# Substitutions in a minibinder against a DUF559 domain-containing protein from the Parcubacteria group

Target sequence: MDSKFLYNHKSLRDRRRDLRNNQTSAEKLLWKYISHDKILGLRFLRQYSVGPYVLDFYCSKIRLGIEVDGEIHNKEERKVYDQDRDKYLRNLDVDTIRFWNDDVLNDIKSVLDKLQNKIKSLNEK

Starting binder: DEEEKEEYKLAKEAIEAFENDDDEKFKKLVKKFAKMGGFKDPSIFDKAIELFEKGEDDSEYVDLFESLFEYMEQLRIELEKEEKKKKKQ

In silico complex, binder last:
């Protein structure tokens, strides 16, 4: 008898390991700031899967996903993909905030300020 | 199904314990949840949770914990959707 957890665990574990091995420098840097001291007392997990999408970081207490994106050649195609992802996540009451790789690498203070403001707005609900 | 209902309730309770920083309750509920799901040695989750809380990045134990957490959260989200459906009736 195969339980949903046993099947999902093996598949998700292999996928999670692959994603961790391919983390960008920006993702690693942001994780350094949010993992050790719990930003505003919140615990984040890495590489959280929601349907066909993977969030770079996720906090279950406020259902906030964080995505760190690289630039792509065709921003119109990325915009449509992001709109589809956002709609899917909103239907599950998962909110998201996105940062560019360059912003994380070159202006981490601004990224952290924006993240803190987002967290505070969700906590005031 | 009685067993499916209990699985959803355990997932919800475990996530809530985690969110409230109740480590002893969280560990207890995680092991109970894992045993229900067919995991033969649930005690491995004590180590997995310990390593996760220490911030260990490169551990199969942490991978296991994160995968279990993801599954439990998905069940809690499903339960809430069913509760919202009943509320709109």

All structures and outcomes here came from computational prediction, and none was measured in an assay.

## p.Glu80Lys and p.Lys81Leu

In the binder's fourth helix, Glu80 formed a salt bridge with the target's Arg63, while Lys81 grazed its Leu92. The mutant was predicted to be a poorer binder than the parent sequence, here the starting design. It had no reliable pose, but a lysine facing arginine would plausibly turn attraction into repulsion.

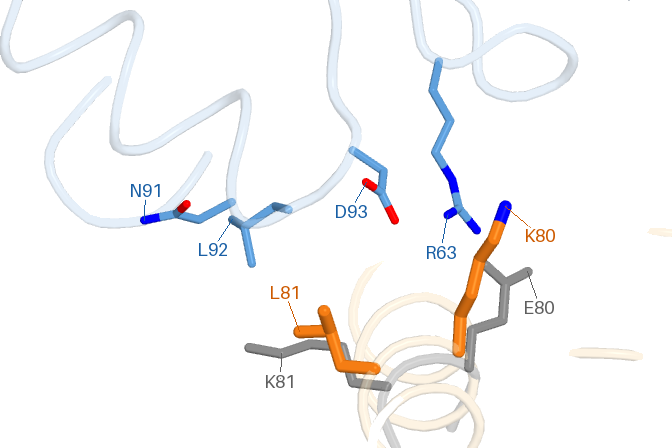
p.Glu80Lys and p.Lys81Leu overlaid on the parent pose near Arg63 and Leu92, with old side chains gray, new ones orange and target residues blue. Each close-up shows one of several predicted models, with close polar atoms joined by dashes; some don't hold up in repeat predictions, and the text doesn't count them.

## p.Glu70Val and p.Glu80Leu

Glu70, also in helix 4, paired with the target's Arg16, packed against Tyr48 and Ser49, and hydrogen-bonded to Ser49. Glu80 paired with target Arg63. Predicted engagement waned, and the pose was uncertain. Neither hydrophobic replacement could supply those polar bonds.

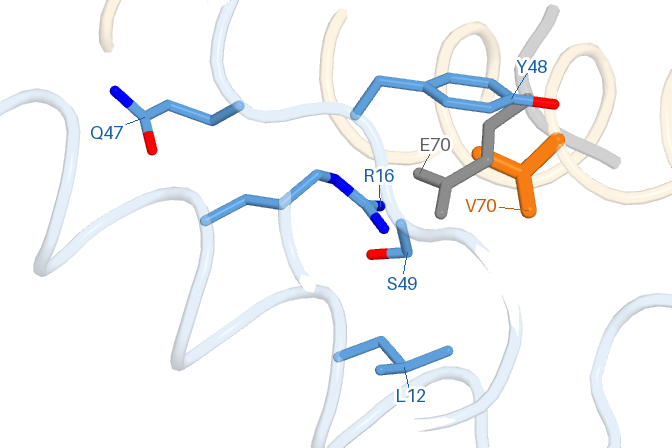
p.Glu70Val with target Arg16, Tyr48 and Ser49.

## p.Glu70Lys and p.Glu80Thr

The same two glutamates, partners of target Arg16 and Arg63, were replaced. This mutant was a weaker predicted hit, without a dependable pose. Lysine cannot accept a hydrogen bond from target Ser49, and threonine was probably a poor partner for Arg63.

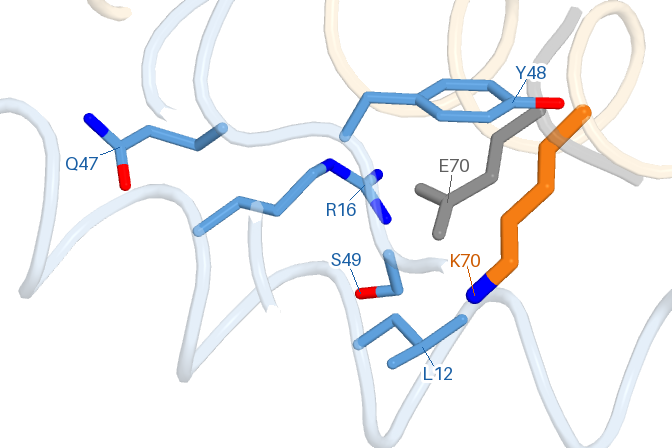
p.Glu70Lys with target Arg16, Tyr48 and Ser49.

## p.Glu70Met and p.Lys81Val

Glu70 bonded to target Arg16 and Ser49, whereas Lys81 only brushed Leu92. The substitutions likely disfavored complex formation, and no clear pose emerged. Methionine offers length with little hydrogen bonding, so reach alone may have been insufficient.

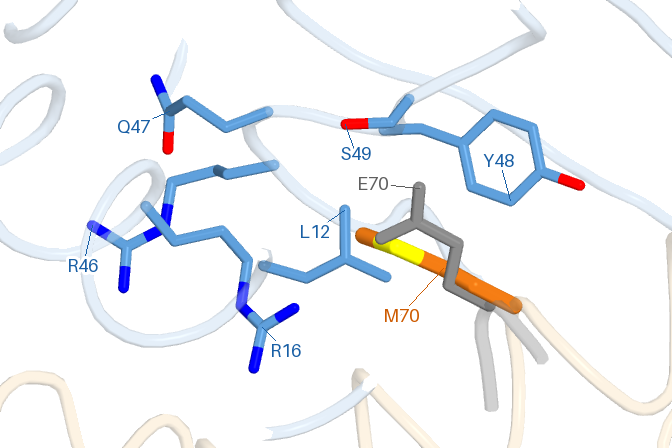
p.Glu70Met with target Arg16, Tyr48 and Ser49.

## p.Glu60Asn and p.Glu80Val

These helix 4 glutamates formed salt bridges with target Arg17 and Arg63, respectively. The mutant behaved in the model as a severely compromised binder. Its placement was uncertain, but losing two separate charge pairs could explain the decline.

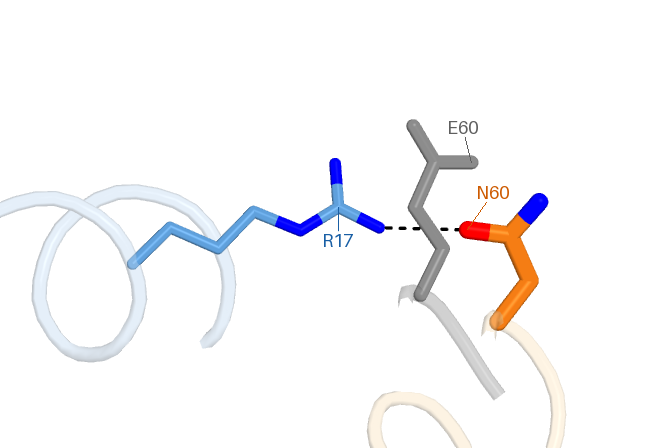
p.Glu60Asn with target Arg17.

## p.Glu70Ala and p.Arg76Leu

Glu70 held target Arg16 and Ser49, while binder Arg76 sat near the like-charged target Arg63. Predicted engagement fell sharply, leaving no trustworthy pose. Any relief of repulsion apparently failed to offset the interactions removed.

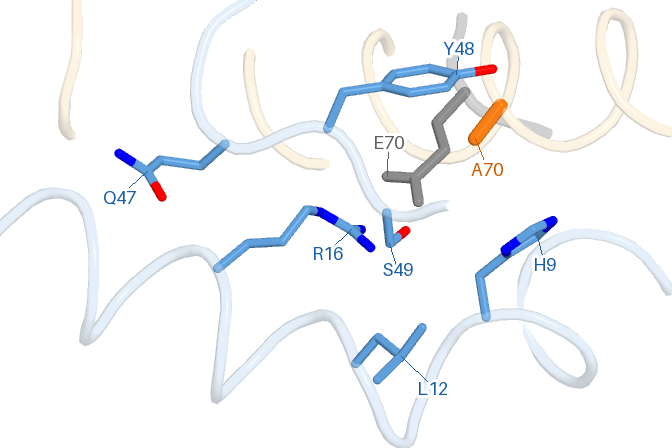
p.Glu70Ala with target Arg16, Tyr48 and Ser49.

## p.Phe18Ser and p.Glu73Arg

Phe18, in helix 1, rested against target Arg43. Glu73, in helix 4, packed on target Tyr48, Tyr58 and Ser60, hydrogen-bonded to Tyr58 and paired with Arg63. The mutant was a far weaker predicted hit, with an unresolved pose. Lost aromatic packing and a charge reversal beside Arg63 were both plausible causes.

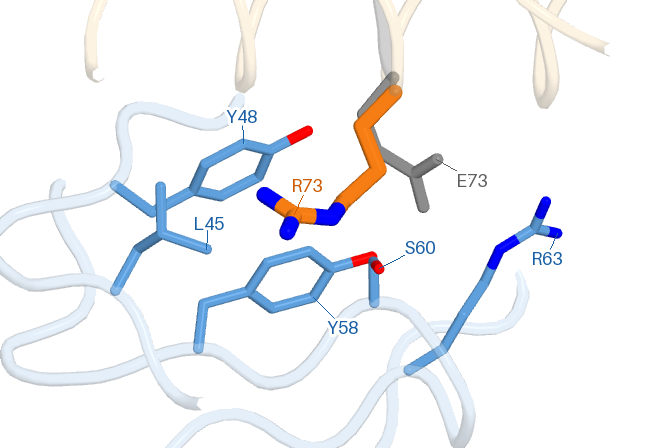
p.Glu73Arg overlaid on the parent pose near target Tyr48, Tyr58, Ser60 and Arg63.

## p.Tyr71His and p.Glu80Lys

Tyr71, in helix 4, lay against target Lys4 and Phe5, and Glu80 paired with Arg63. These substitutions likely hindered complex formation, and the pose was unreliable. The smaller ring may have packed less well, while Lys80 again brought positive charge toward an arginine.

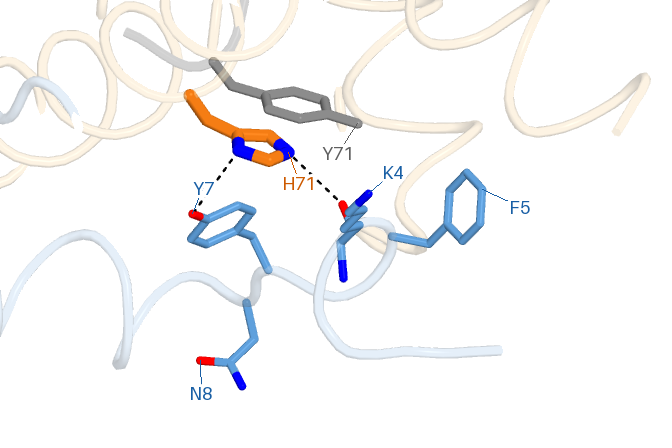
p.Tyr71His with target Lys4 and Phe5.

## p.Phe18His and p.Arg76Lys

Phe18 packed against target Arg43, and Arg76 lay near target Arg63. The mutant was modelled as a much poorer binder and could not be placed with confidence. Since lysine preserved the charge, suspicion fell on the more polar ring at 18, though neither change was tested alone.

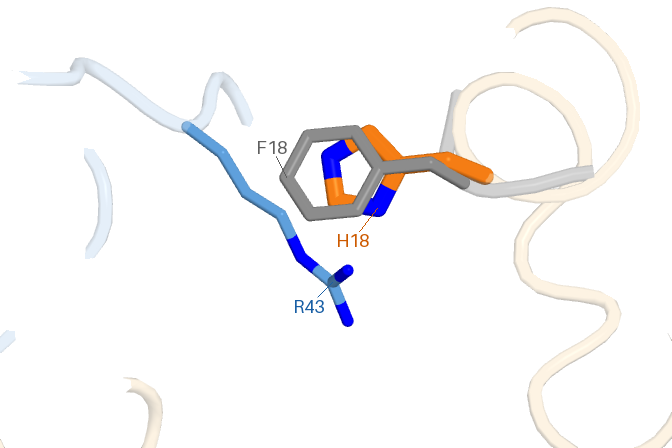
p.Phe18His overlaid on the parent pose near target Arg43.

## p.Phe18Glu and p.Glu70Ala

Phe18 contacted target Arg43, while Glu70 bonded to Arg16 and Ser49. Computed engagement weakened, with no settled pose. Offering Arg43 an acid apparently did not make up for the lost ring and hydrogen bonds.

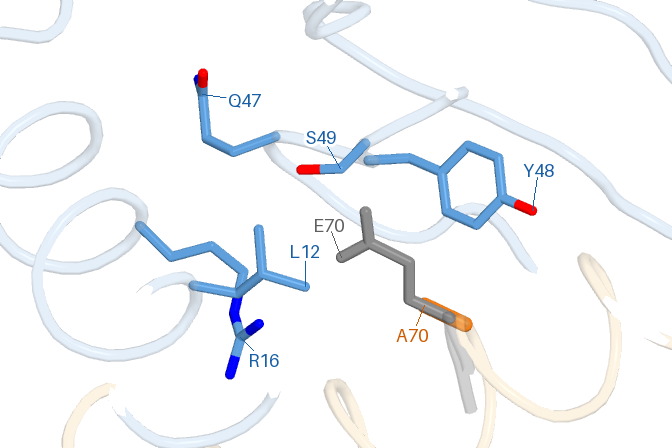
p.Glu70Ala with target Arg16, Tyr48 and Ser49.

## p.Ile15Gln and p.Gly38Phe

Ile15, in helix 1, skimmed target Ser60, and the loop residue Gly38 skimmed Leu6. This was a much weaker predicted hit, lacking a credible pose. Such slight contacts did not explain the result; the binder's own fold may have suffered.

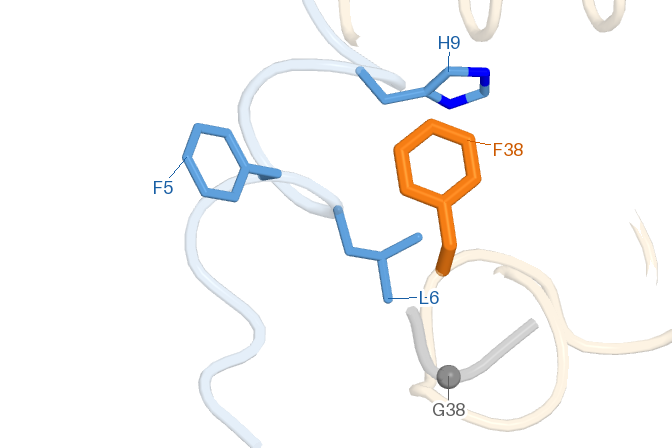
p.Gly38Phe with target Phe5, Leu6 and His9.

## p.Phe52Trp and p.Phe69His

Phe52, in helix 3, and Phe69, in helix 4, both packed on target Leu45, with Phe69 also touching Ser60. The substitutions likely favored complex formation, and the mutant became the parent sequence.

Trp52 spanned target Arg43 and Leu45. His69 retained Leu45 and added packing and hydrogen bonds with Tyr48, while binder Phe18 now reached Leu45 too. A broader ring and a polar ring probably suited this mixed surface, despite binder Asp21 approaching the like-charged target Asp37.

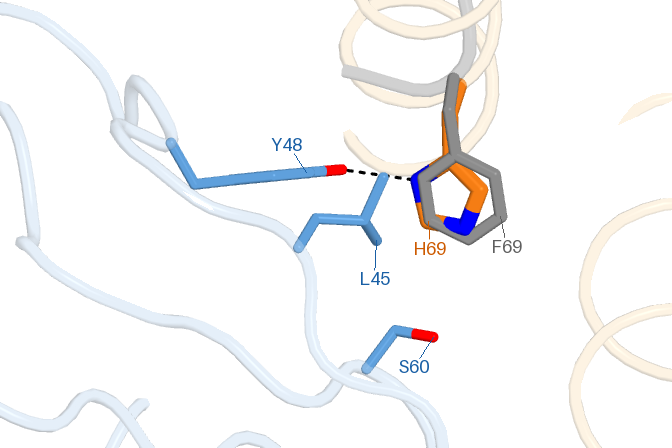
p.Phe69His with target Leu45, Tyr48 and Ser60.

## p.Phe39Leu and p.Glu60Ile

The loop residue Phe39 packed on target Phe5 and Leu6, while Glu60 now only grazed Arg17. The mutant behaved computationally as a greatly compromised binder. Leu39 made no stable contact, and Ile60 lay against target Arg13. A hydrophobic side chain was perhaps ill-suited to this basic helix.

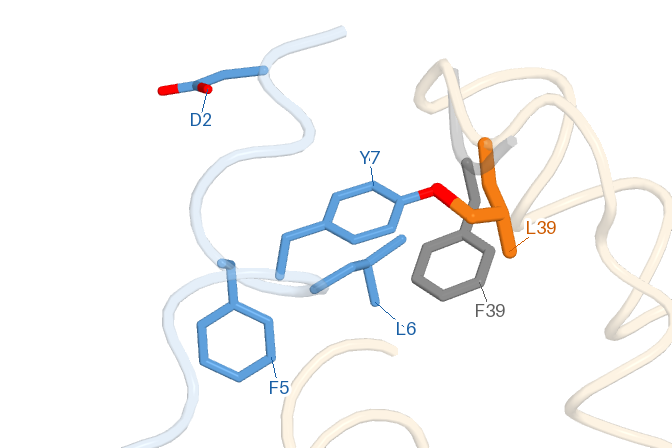
p.Phe39Leu with target Phe5 and Leu6.

## p.Phe39Leu and p.Glu70Gln

Phe39 touched target Phe5 and Leu6, and Glu70 engaged Arg16, Tyr48 and Ser49. Predicted engagement stayed about the same, so the parent sequence was retained.

Leu39 again lost contact. Gln70 gave up the salt bridge but packed on target Leu12, Tyr48 and Ser49 and hydrogen-bonded to Ser49. This suggested that hydrogen bonding mattered more than charge at 70. It also implicated Ile60 in the preceding decline, unless Gln70 was compensating here.

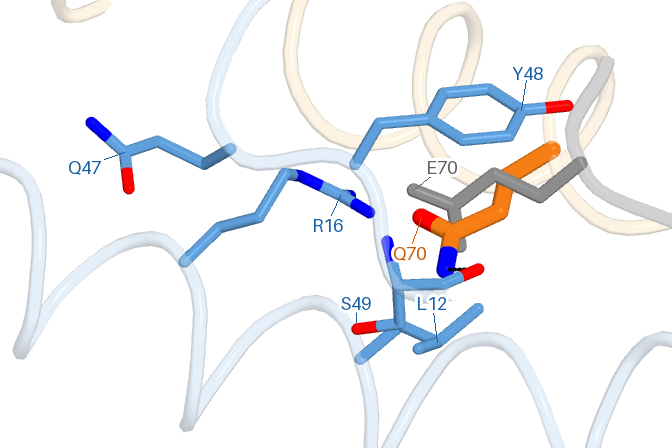
p.Glu70Gln with target Leu12, Arg16, Tyr48 and Ser49.

## p.Leu64Ala and p.Glu66Gln

In helix 4, Leu64 packed on target Phe5 and His9, and Glu66 paired with Arg16 and Arg20. The mutant was a stronger predicted hit and became the parent sequence.

Ala64 scarcely touched His9. Gln66 still packed on Arg16 and hydrogen-bonded to the target backbone at Arg46 and Gln47. Binder Asp58 and Asp63 picked up salt bridges to Arg20 and Arg16, respectively, which may have made the charge at 66 dispensable.

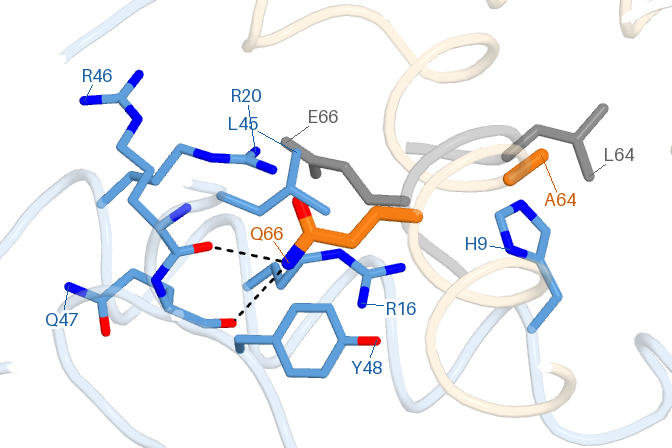
p.Glu66Gln and p.Leu64Ala with target His9, Arg16, Arg20, Arg46 and Gln47.

## p.Asp63Tyr and p.Ser67Ala

In helix 4, Asp63 touched target Arg13 and paired with Arg16 and Arg20, while Ser67 hydrogen-bonded to Arg16. These substitutions likely left complex formation about unchanged and were not kept. Tyr63 packed on Arg16 and Arg17, and Ala67 made only glancing contact. Aromatic packing against arginine may have offset the lost polar bonds.

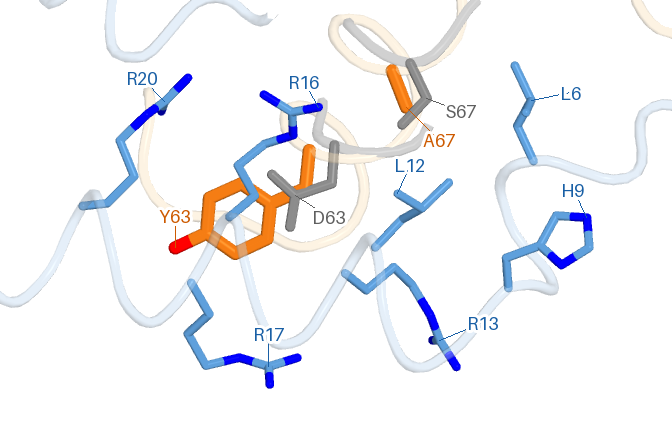
p.Asp63Tyr and p.Ser67Ala with target Arg13, Arg16, Arg17 and Arg20.

## p.Glu50Asp and p.Gln66Thr

Glu50, in helix 3, had no stable target contact. Gln66 packed on target Arg16 and bonded to the backbone of Arg46 and Gln47. The mutant was modelled as an improved binder and became the parent sequence.

Asp50 stayed clear of the target, and Thr66 kept only the Arg16 packing. Binder Trp52 gained target His36, and binder Asp57 engaged Trp31 while losing its Arg46 salt bridge. Local contacts did not explain the gain, though the binder may have seated better overall.

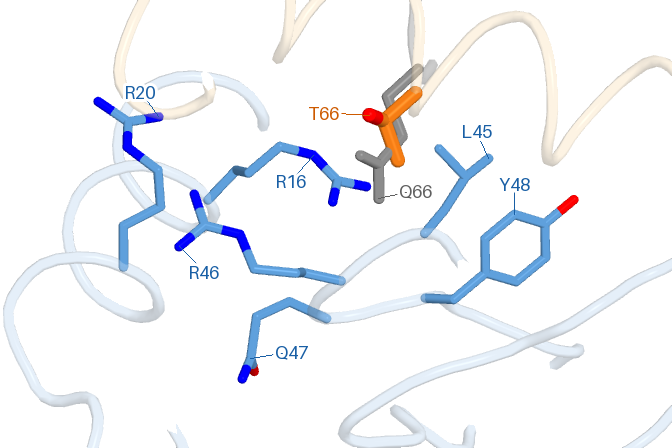
p.Gln66Thr with target Arg16, Arg46 and Gln47.

## p.Glu70Gly and p.Glu78Leu

Glu70 engaged target Arg16, Tyr48 and Ser49, whereas its helix neighbor Glu78 had no lasting contact. Predicted engagement waned. Gly70 kept only a backbone hydrogen bond to Tyr48, Leu78 gained no partner, and binder Glu60 lost target Arg17. Glycine probably cost both side-chain bonding and helix stability.

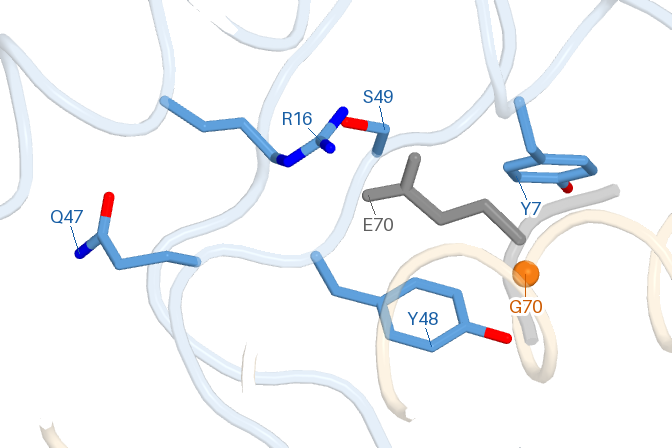
p.Glu70Gly with target Arg16, Tyr48 and Ser49.

## p.Gly55Ala and p.Glu70Gly

The loop residue Gly55 brushed target His36, and Glu70 held Arg16, Tyr48 and Ser49. The mutant was a far weaker predicted hit. Ala55 made a backbone hydrogen bond to target Arg46, but the pose shifted and Gly70 scarcely reached Tyr48. Binder Glu19, Asp21 and Trp52 also lost contacts, suggesting that constraining the loop compounded the loss of Glu70.

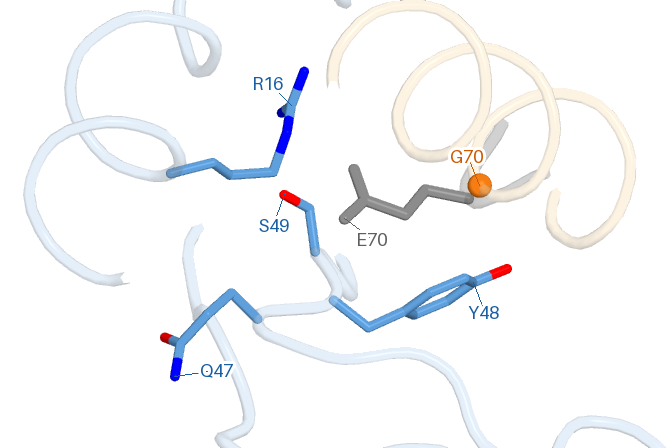
p.Glu70Gly with target Arg16, Tyr48 and Ser49.

## The final design and the target's preferences

The best design carried p.Glu50Asp, p.Phe52Trp, p.Leu64Ala, p.Glu66Thr and p.Phe69His. It was predicted to bind far better than the start, with a confidently modelled interface.

Final binder: DEEEKEEYKLAKEAIEAFENDDDEKFKKLVKKFAKMGGFKDPSIFDKAIDLWEKGEDDSEYVDAFTSLHEYMEQLRIELEKEEKKKKKQ

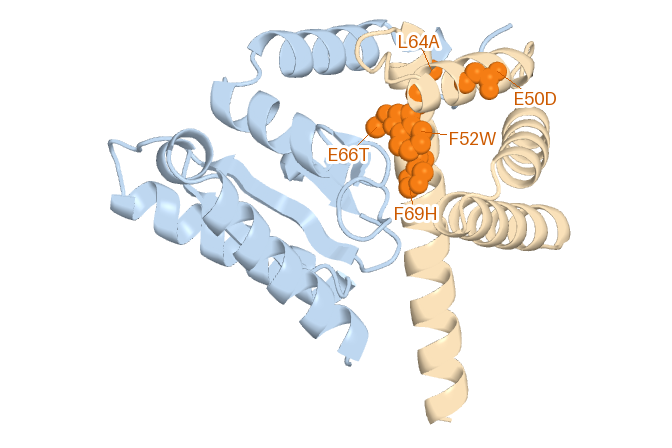
The final complex, with the target pale blue, the binder pale orange and side chains differing from the start as orange spheres.

Because substitutions came in pairs, preferences at single positions remained inferences. The predictions favored rings around target Leu45: binder Phe18 and Trp52, which also covered Arg43, and His69, which bonded to Tyr48. At binder position 70 they favored a long, polar side chain able to hydrogen-bond to target Ser49, either glutamate or glutamine.

They also favored acids facing the target's arginines, especially binder Glu60 at Arg17, and Glu73 and Glu80 at Arg63. Not every salt bridge appeared necessary, since position 66 accepted neutral polar residues and 63 tolerated tyrosine. The models argued against new positive charge near target Arg63, small, hydrophobic or basic residues at binder position 70, and polar replacements for Phe18. They also gave reason for caution in replacing the binder's loop glycines, 38 and 55.